The target is a metal-dependent phosphohydrolase from Thermodesulfobacteriota.

Target sequence: MNIPSIAQCAALMQRYGMWENIRHHSLVVARLADQIVSALARNRNALPVASRKLVVAGALLHDIAKTQCIEQGGDHARLGAEICRKHGYPEIAEIVAEHVILQQFDPKRYVHGHFTAKEIVYYADKRVRHHEIVHLDQRLQYILERYGQGDPRREEFITKNFNICVELEGYLFKWLDFPPQDLGRTK

Starting nanobody binder, numbered sequentially along the chain: EVQLVESGGGLVQPGRSLTLSCAASGFDVGFYFTGWYRQAPGKQRELVALILNQFTDYADSVKGRFTISRDNAKNSIYLQMNSLRPEDTALYYCAKLGSRTKNRPLTVENYWGQGTQVTVSS

This is the structural model for those sequences.
Amino acid sequence: MNIPSIAQCAALMQRYGMWENIRHHSLVVARLADQIVSALARNRNALPVASRKLVVAGALLHDIAKTQCIEQGGDHARLGAEICRKHGYPEIAEIVAEHVILQQFDPKRYVHGHFTAKEIVYYADKRVRHHEIVHLDQRLQYILERYGQGDPRREEFITKNFNICVELEGYLFKWLDFPPQDLGRTK
Amino acid sequence: EVQLVESGGGLVQPGRSLTLSCAASGFDVGFYFTGWYRQAPGKQRELVALILNQFTDYADSVKGRFTISRDNAKNSIYLQMNSLRPEDTALYYCAKLGSRTKNRPLTVENYWGQGTQVTVSS
Repeated sequence: MNIPSIAQCAALMQRYGMWENIRHHSLVVARLADQIVSALARNRNALPVASRKLVVAGALLHDIAKTQCIEQGGDHARLGAEICRKHGYPEIAEIVAEHVILQQFDPKRYVHGHFTAKEIVYYADKRVRHHEIVHLDQRLQYILERYGQGDPRREEFITKNFNICVELEGYLFKWLDFPPQDLGRTK
Repeated sequence: EVQLVESGGGLVQPGRSLTLSCAASGFDVGFYFTGWYRQAPGKQRELVALILNQFTDYADSVKGRFTISRDNAKNSIYLQMNSLRPEDTALYYCAKLGSRTKNRPLTVENYWGQGTQVTVSS
């Protein structure tokens, strides 16, 4: 498994010209994802635990293509995954590809405390609006207002995705030593 | 205006310790990659240590000997240098890594302090 270091992540962010506000968003997501994976690691019954290095790098790079796609169009999850594969980081690419929509929701693993880096980064990203930590309902309302535009089909897909994230939150926080409202608080 | 002011350099014997400090202004150290680079005579400036809040990284040559830290209340970063070697002799720069703003098309340039000299004399 080839996981970029913090310095390599910083270099990629500079190379791909990420706007400052997107880098700030990605930092907050990484802080939350790190807190989650670290708390899972403290729970002896939640093994195997995802690699902290993988979780942090995946969170830092999840929006690597976001600025490019705002300027030029495209699907930032797909293009970001392509960037990560090009640089030899296929496990990061999988996290990036799925950070908007999780491909596999697997309660059979979650009831045993087993969460992958993809699930952790997906969840952490949904808890951050711009650079602020928000509850899932606040994030849903923001996304519906910005992207739903009164289209019932679009709004249905957005809501279903967030309902999956609400269920994931319920499974996840049974294994953490803090409640969802304390996410982002430094110990 | 971004400013970075290093202090703490000096002449030390091999095996001794030194702490560098960098006072930052014009930005919040908690939201930007900051760190230490060094430049020995005739060599390119190289990364020594990088910090983004709780996330740190080190050059292989200093791992286990150097520790980067930050103090958000003082808006400062520090480099604890232990077990110093003659090869650590360099001008040490505090840095803030640049990022692109929404206003086009600025080059992504890093910000540098004036540097503080560390000399390890055998």

All structures and binding outcomes here are computed, and none is measured.

## Trial 1

What does proline in place of Ser99 do in the binder's CDR3?

Predicted affinity falls sharply, so the starting design remains the template, the best design so far. Ser99 rests against the target's Glu20 and Arg23, whereas the proline variant cannot be placed reliably. Proline's ring and missing backbone NH may distort this loop.

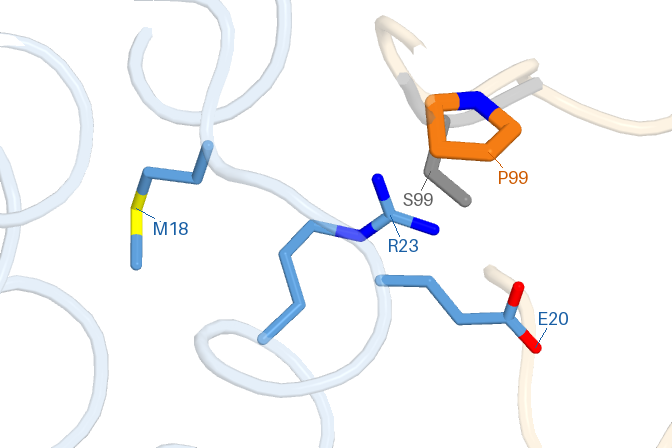
Proline (orange) in place of the binder's Ser99 (gray), with the target's Met18, Glu20 and Arg23 (blue). Dashes in these pictures mark polar contacts in a single prediction; the text goes by what most predictions agree on, which may be fewer bonds.

## Trial 2

How does the binder fare with isoleucine in place of Thr56 in CDR2 and tyrosine in place of Leu97 in CDR3?

It comes out behind in the prediction, and neither mutation is kept. Position 56 only grazes the target's Ile6 either way. Tyr97 meets the target's Ala10 more fully than leucine does, but the binder's Phe33 shifts from target Met13 to Leu27, which the binder's Phe55 loses. Added bulk may disturb the hydrophobic packing.

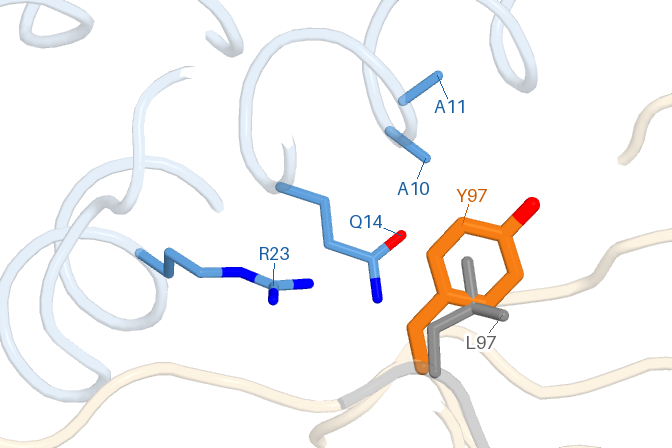
Tyrosine in place of Leu97, near the target's Ala10 and Gln14.

## Trial 3

What follows from lysine in place of Gln54 in CDR2?

Predicted affinity rises, and Lys54 enters the template. A hydrogen bond to the target's Asp34 becomes a salt bridge, while the binder's Asn53 settles against target Leu27 and Arg31. Pairing opposite charges plausibly accounts for the gain.

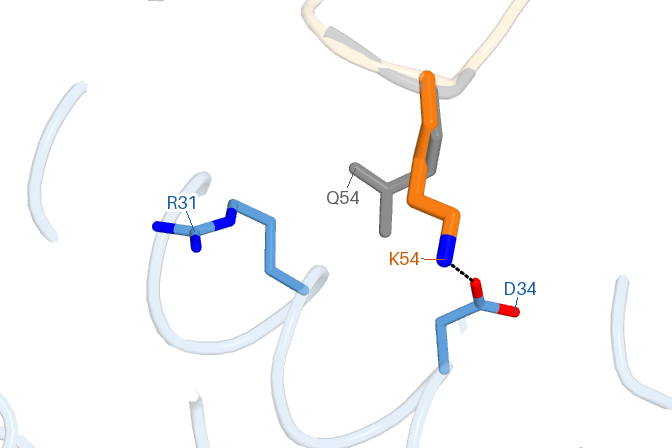
Lysine in place of Gln54, beside the target's Arg31 and Asp34.

## Trial 4

What happens with tyrosine in place of Phe33 in CDR1 and asparagine in place of Asp57 in CDR2?

The pair is predicted to be very damaging and is dropped. In the template, Phe33 nestles among the target's Ile6, Ala10, Met13 and Arg23, and Asp57 hydrogen-bonds to target Ser5 and the backbone of Ile6 and Ala7. The variant has no dependable binding geometry. Burying a hydroxyl or removing a negative charge from the start of a helix could each be responsible.

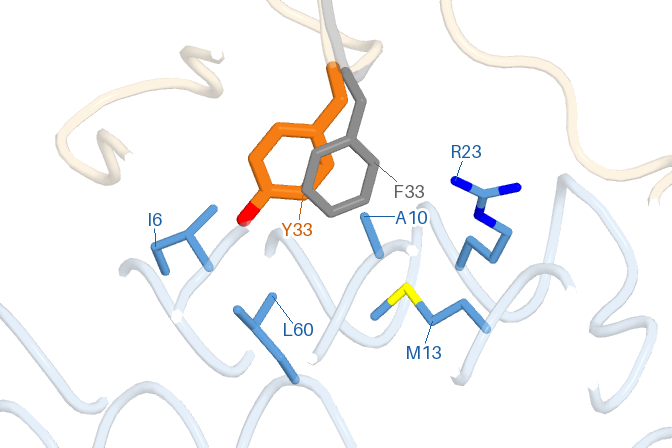
Tyrosine in place of Phe33, overlaid on the template's pose near the target's Ile6, Ala10 and Met13.

## Trial 5

What is the effect of phenylalanine in place of Tyr32 in CDR1?

It is expected to hurt badly, so the template keeps tyrosine. Both rings lie against the target's Glu20, and the binder's neighboring Phe33 loses touch with target Arg23. These modest differences do not explain so large a drop.

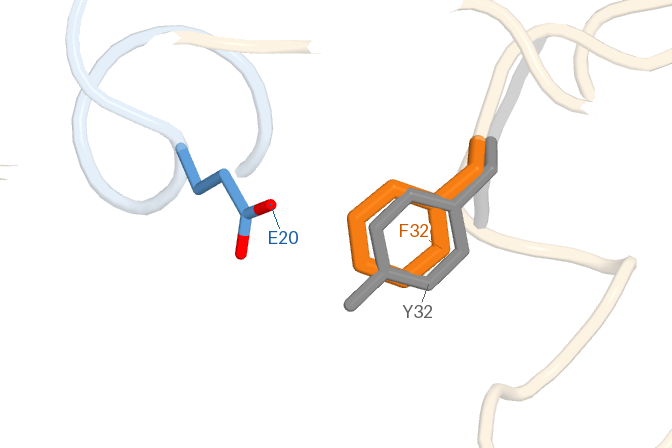
Phenylalanine in place of Tyr32, beside the target's Glu20.

## Trial 6

How does methionine in place of Phe55 in CDR2 compare with the template?

It is predicted to destabilize the complex greatly and is discarded. Phe55 spans the target's Ile6, Leu27, Ala30, Arg31, Asp34 and Val56; methionine reaches only Ile6 and Val56, and nearby binder contacts rearrange. A slender, flexible chain apparently cannot cover this helical surface as a broad ring does.

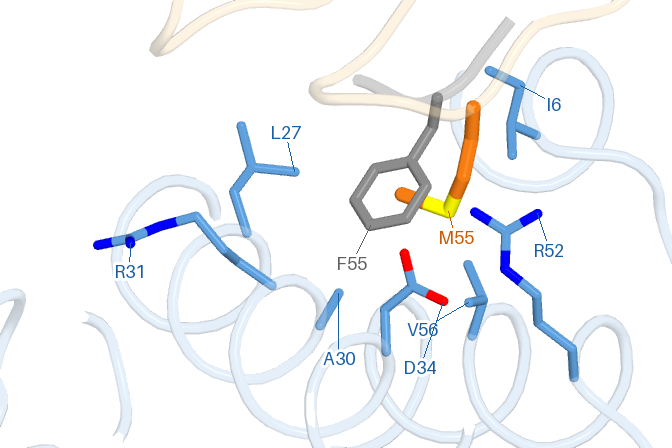
Methionine in place of Phe55, among the target's Ile6, Leu27, Ala30 and Val56.

## Trial 7

What comes of tryptophan in place of Leu50 in CDR2 with tyrosine in place of Arg100 in CDR3?

The variant comes out far behind in the prediction, leaving the template unchanged. Leu50 touches the target's Ala7, while Arg100 engages target Gly17, Trp19 and Glu20 and forms a salt bridge with Glu71. No trustworthy arrangement emerges for the variant. Crowding at position 50 and lost charge at 100 are both possible causes.

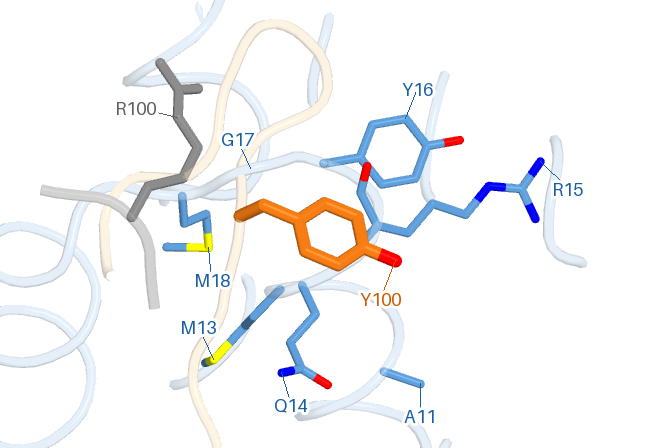
Tyrosine in place of Arg100, overlaid on the template's pose near the target's Gln14, Gly17 and Met18.

## Trial 8

How does CDR3 respond to proline in place of Lys102?

The mutation is predicted to be tolerated, but brings no clear gain and is not adopted. Proline leans on the target's Trp19 as lysine does, although the binder's Phe33 loses target Arg23. The tryptophan contact seems not to need a positive charge.

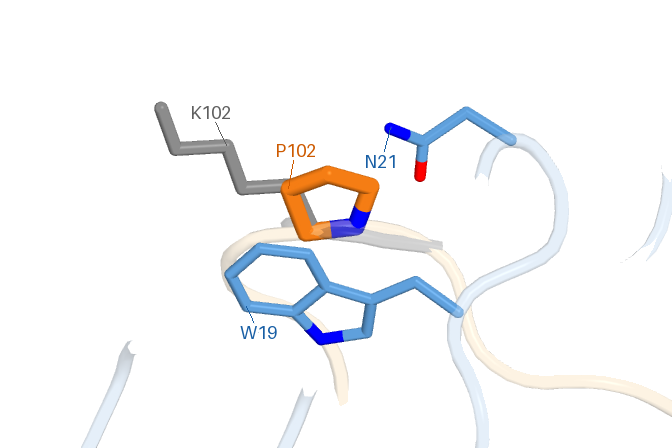
Proline in place of Lys102, near the target's Trp19 and Asn21.

## Trial 9

What do tyrosine in place of Leu50 and serine in place of Asp57 do in CDR2?

Predicted affinity falls steeply, and the template stands. The original residues meet the target's Ser5 to Ala7 stretch, but the variant's placement is too uncertain to assign contacts. Serine may be too short to reproduce aspartate's hydrogen bonds, or tyrosine too large to fit.

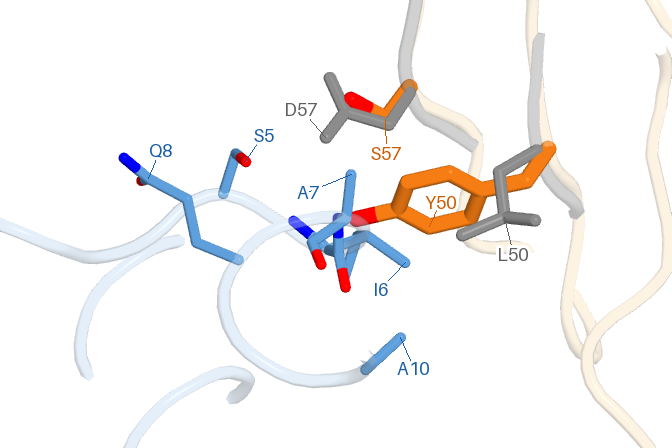
Serine in place of Asp57 and tyrosine in place of Leu50, overlaid on the template's pose by the target's Ser5, Ile6 and Ala7.

## Trial 10

Where does the binder land with valine in place of Thr56, lysine in place of Arg100 and isoleucine in place of Thr101?

It lands behind the template in the prediction and is set aside. Lys100 preserves the salt bridge to the target's Glu71 but loses arginine's hydrogen bond to the target's Gly17 backbone. Ile101 draws away from target Glu20, and position 56 still only brushes target Ile6. Charge alone may not replace arginine, though the combined mutations leave that open.

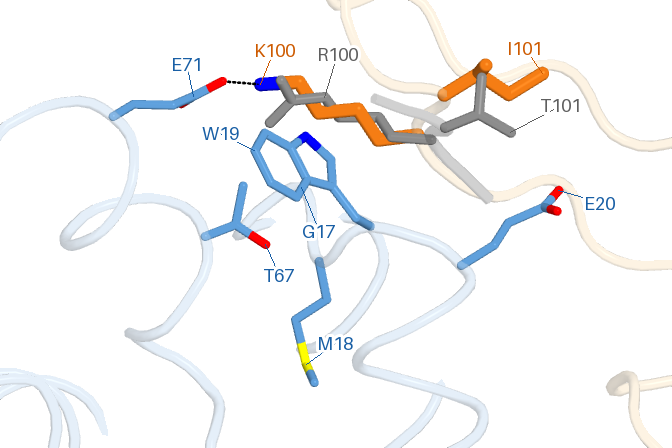
Lysine in place of Arg100 and isoleucine in place of Thr101, with the target's Gly17, Glu20 and Glu71.

## Trial 11

What if the binder has alanine in place of Phe33, glutamate in place of Asn53 and phenylalanine in place of Arg100?

Together they are expected to hurt severely, and none is retained. Ala33 hardly reaches the patch the ring filled, and Phe100 keeps only a contact with the target's Gly17, losing arginine's hydrogen bonds and salt bridge. Glu53 gains a salt bridge to target Arg31, apparently too little to compensate.

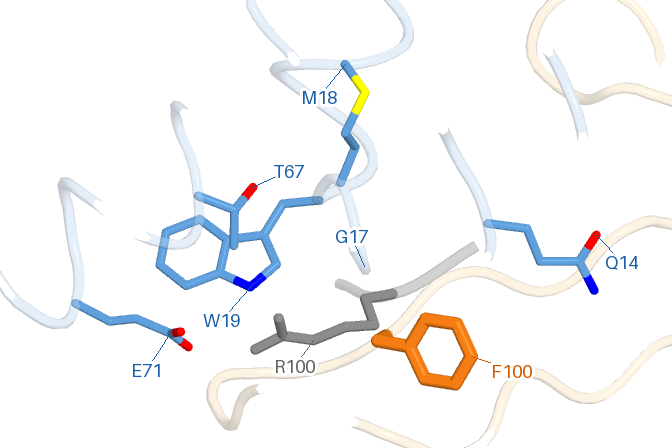
Phenylalanine in place of Arg100, with the target's Gly17, Trp19 and Glu71.

## Trial 12

What results from isoleucine in place of Phe31 in CDR1 and lysine in place of Thr101 in CDR3?

The pair is predicted to be advantageous and joins the template. Ile31 keeps the contact with the target's His24, adds Leu27, and hydrogen-bonds through its backbone to target Arg23. Lys101 merely skims target Trp19, whereas threonine lies against target Glu20. The branched hydrophobe may fit the helix better, but neither mutation is tested alone.

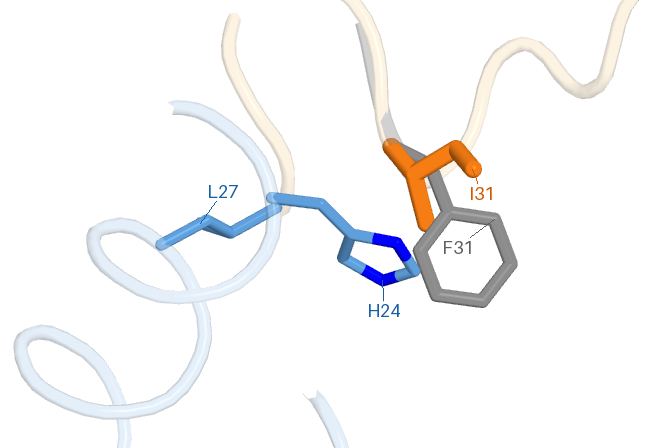
Isoleucine in place of Phe31, beside the target's His24 and Leu27.

## Trial 13

How do histidine in place of Tyr32, glutamine in place of Lys54 and glycine in place of Asn103 affect the binder?

They are predicted to stabilize the complex, and all pass into the template. Gln54 trades the salt bridge with the target's Asp34 for a hydrogen bond and rests on target Arg31. His32 withdraws from target Glu20 and Arg23, while the binder's Ser99 gains a hydrogen bond to that glutamate and its Lys101 moves against it. Gly103 just reaches target Trp19. CDR3 may seat better, but no single mutation can take the credit.

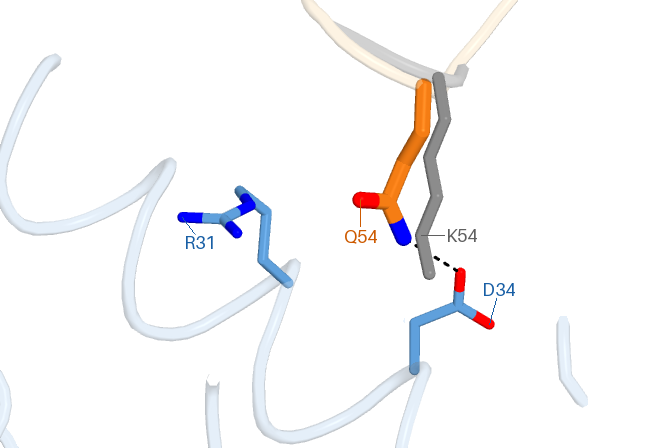
Glutamine in place of Lys54, beside the target's Arg31 and Asp34.

## Trial 14

What happens in CDR3 with threonine in place of Lys101 and glycine in place of Leu106?

Predicted affinity holds about level, and the template stays. Thr101 touches the target's Glu20 more lightly than lysine, and Gly106 gives up leucine's glancing contacts with target Gln14 through Gly17. Neither side chain appears central to the interface.

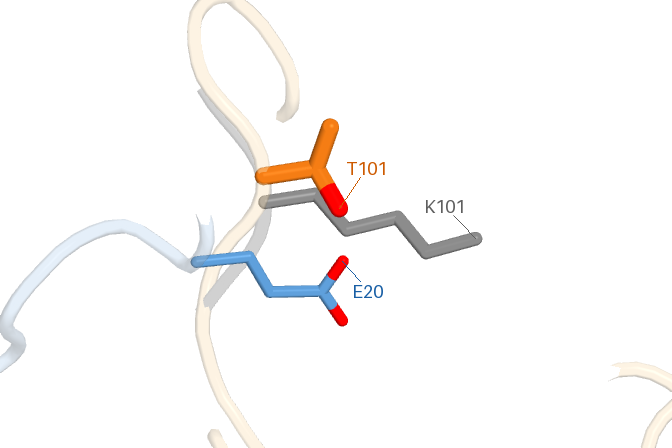
Threonine in place of Lys101, near the target's Glu20.

## Trial 15

How does the binder do with aspartate in place of Leu50, serine in place of Leu97 and valine in place of Gly103?

The set is predicted to be highly damaging and is rejected. Leu50 covers the target's Ile6 and Ala7, while the binder's Leu97 and Gly103 make only faint contacts. The variant finds no convincing position on the target. A charge against that nonpolar patch is a plausible cause, though the other mutations may contribute.

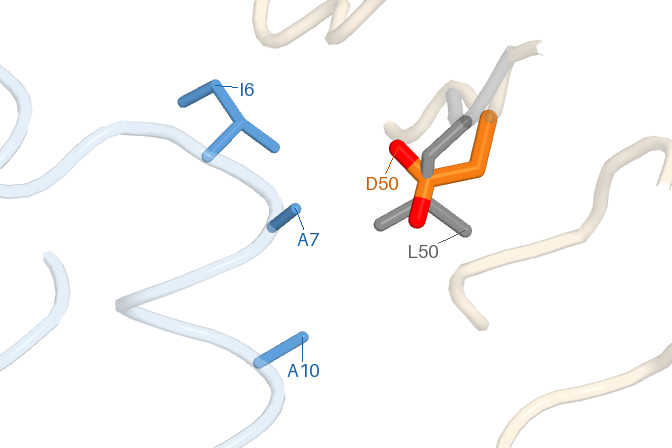
Aspartate in place of Leu50, overlaid on the template's pose near the target's Ile6, Ala7 and Ala10.

## Trial 16

What about aspartate in place of Asn53 in CDR2 and threonine in place of Ser99 in CDR3?

The variant comes out roughly even in the prediction and is not carried forward. Asp53 adds a salt bridge to the target's Arg31, but the binder's Gln54 and Phe55 lose that arginine. Thr99 hydrogen-bonds to the target's Met18 backbone instead of its Glu20. Gains and losses may cancel.

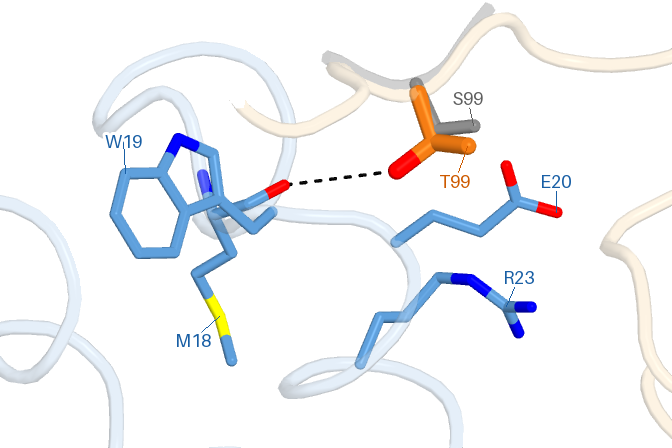
Threonine in place of Ser99, with the target's Met18, Glu20 and Arg23.

## Trial 17

What does valine in place of the binder's Gly103 do on its own?

Predicted affinity falls, so glycine stays. Only a faint touch on the target's Trp19 disappears, which explains little. Branched valine may restrict a CDR3 backbone shape that glycine adopts easily.

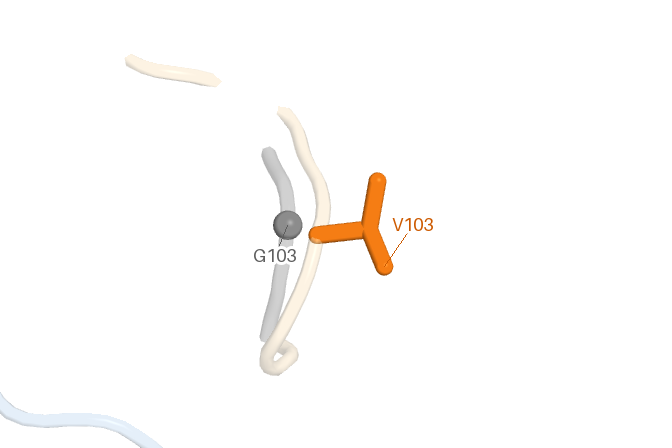
Valine in place of Gly103, with no target residue near enough to show.

## Trial 18

How does the binder respond to lysine in place of His32, glutamate in place of Lys101 and methionine in place of Lys102?

The combination is predicted to destabilize the complex strongly and is not kept. Lys32 gains a salt bridge to the target's Glu20, but Glu101 loses contact with that residue, perhaps through repulsion. Met102 still meets target Trp19. The binder's Ile31 and Leu52 both lose target Leu27, so disturbed packing may outweigh the new charge pair.

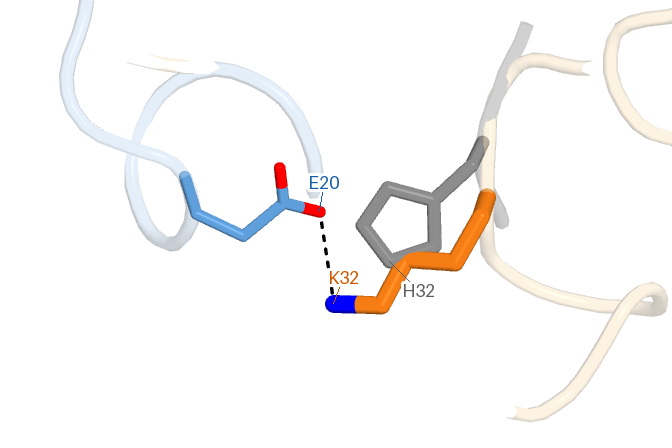
Lysine in place of His32, beside the target's Glu20.

## The best design

The template from trial 13 is best overall, far ahead of the start in the prediction. It carries isoleucine in place of Phe31, histidine in place of Tyr32, lysine in place of Thr101 and glycine in place of Asn103.

Final sequence: EVQLVESGGGLVQPGRSLTLSCAASGFDVGIHFTGWYRQAPGKQRELVALILNQFTDYADSVKGRFTISRDNAKNSIYLQMNSLRPEDTALYYCAKLGSRKKGRPLTVENYWGQGTQVTVSS

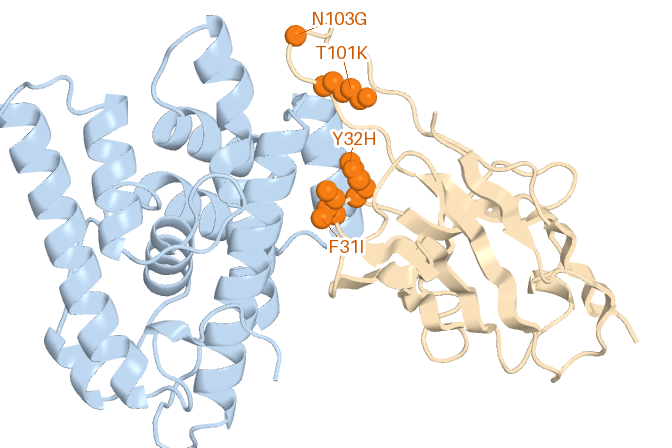
The final complex, with the target pale blue, the binder pale orange and side chains that differ from the start as orange spheres.

## What this target wants

The predictions favor hydrophobic cover for the target's helices around Ile6, Ala10 and Leu27, supplied by the binder's aromatic Phe33 and Phe55 and aliphatic Ile31, Leu50 and Leu52. Polar anchors flank this patch: binder Asp57 at the target's Ser5 to Ala7, glutamine or lysine at 54 facing target Asp34, and binder Arg100 reaching target Trp19 and Glu71. Among these, only positions 54 and 55 are tested singly.

In CDR3, the predictions favor serine or threonine at 99 and glycine at 103, with more freedom at 101, 102 and 106. They disfavor proline at 99, valine at 103, methionine at 55 and phenylalanine at 32, where the best design has histidine. Combined mutations also warn against bulky or charged residues at 50 and against replacing Phe33, Asp57 or Arg100. A new salt bridge is expected to help only when the surrounding packing survives.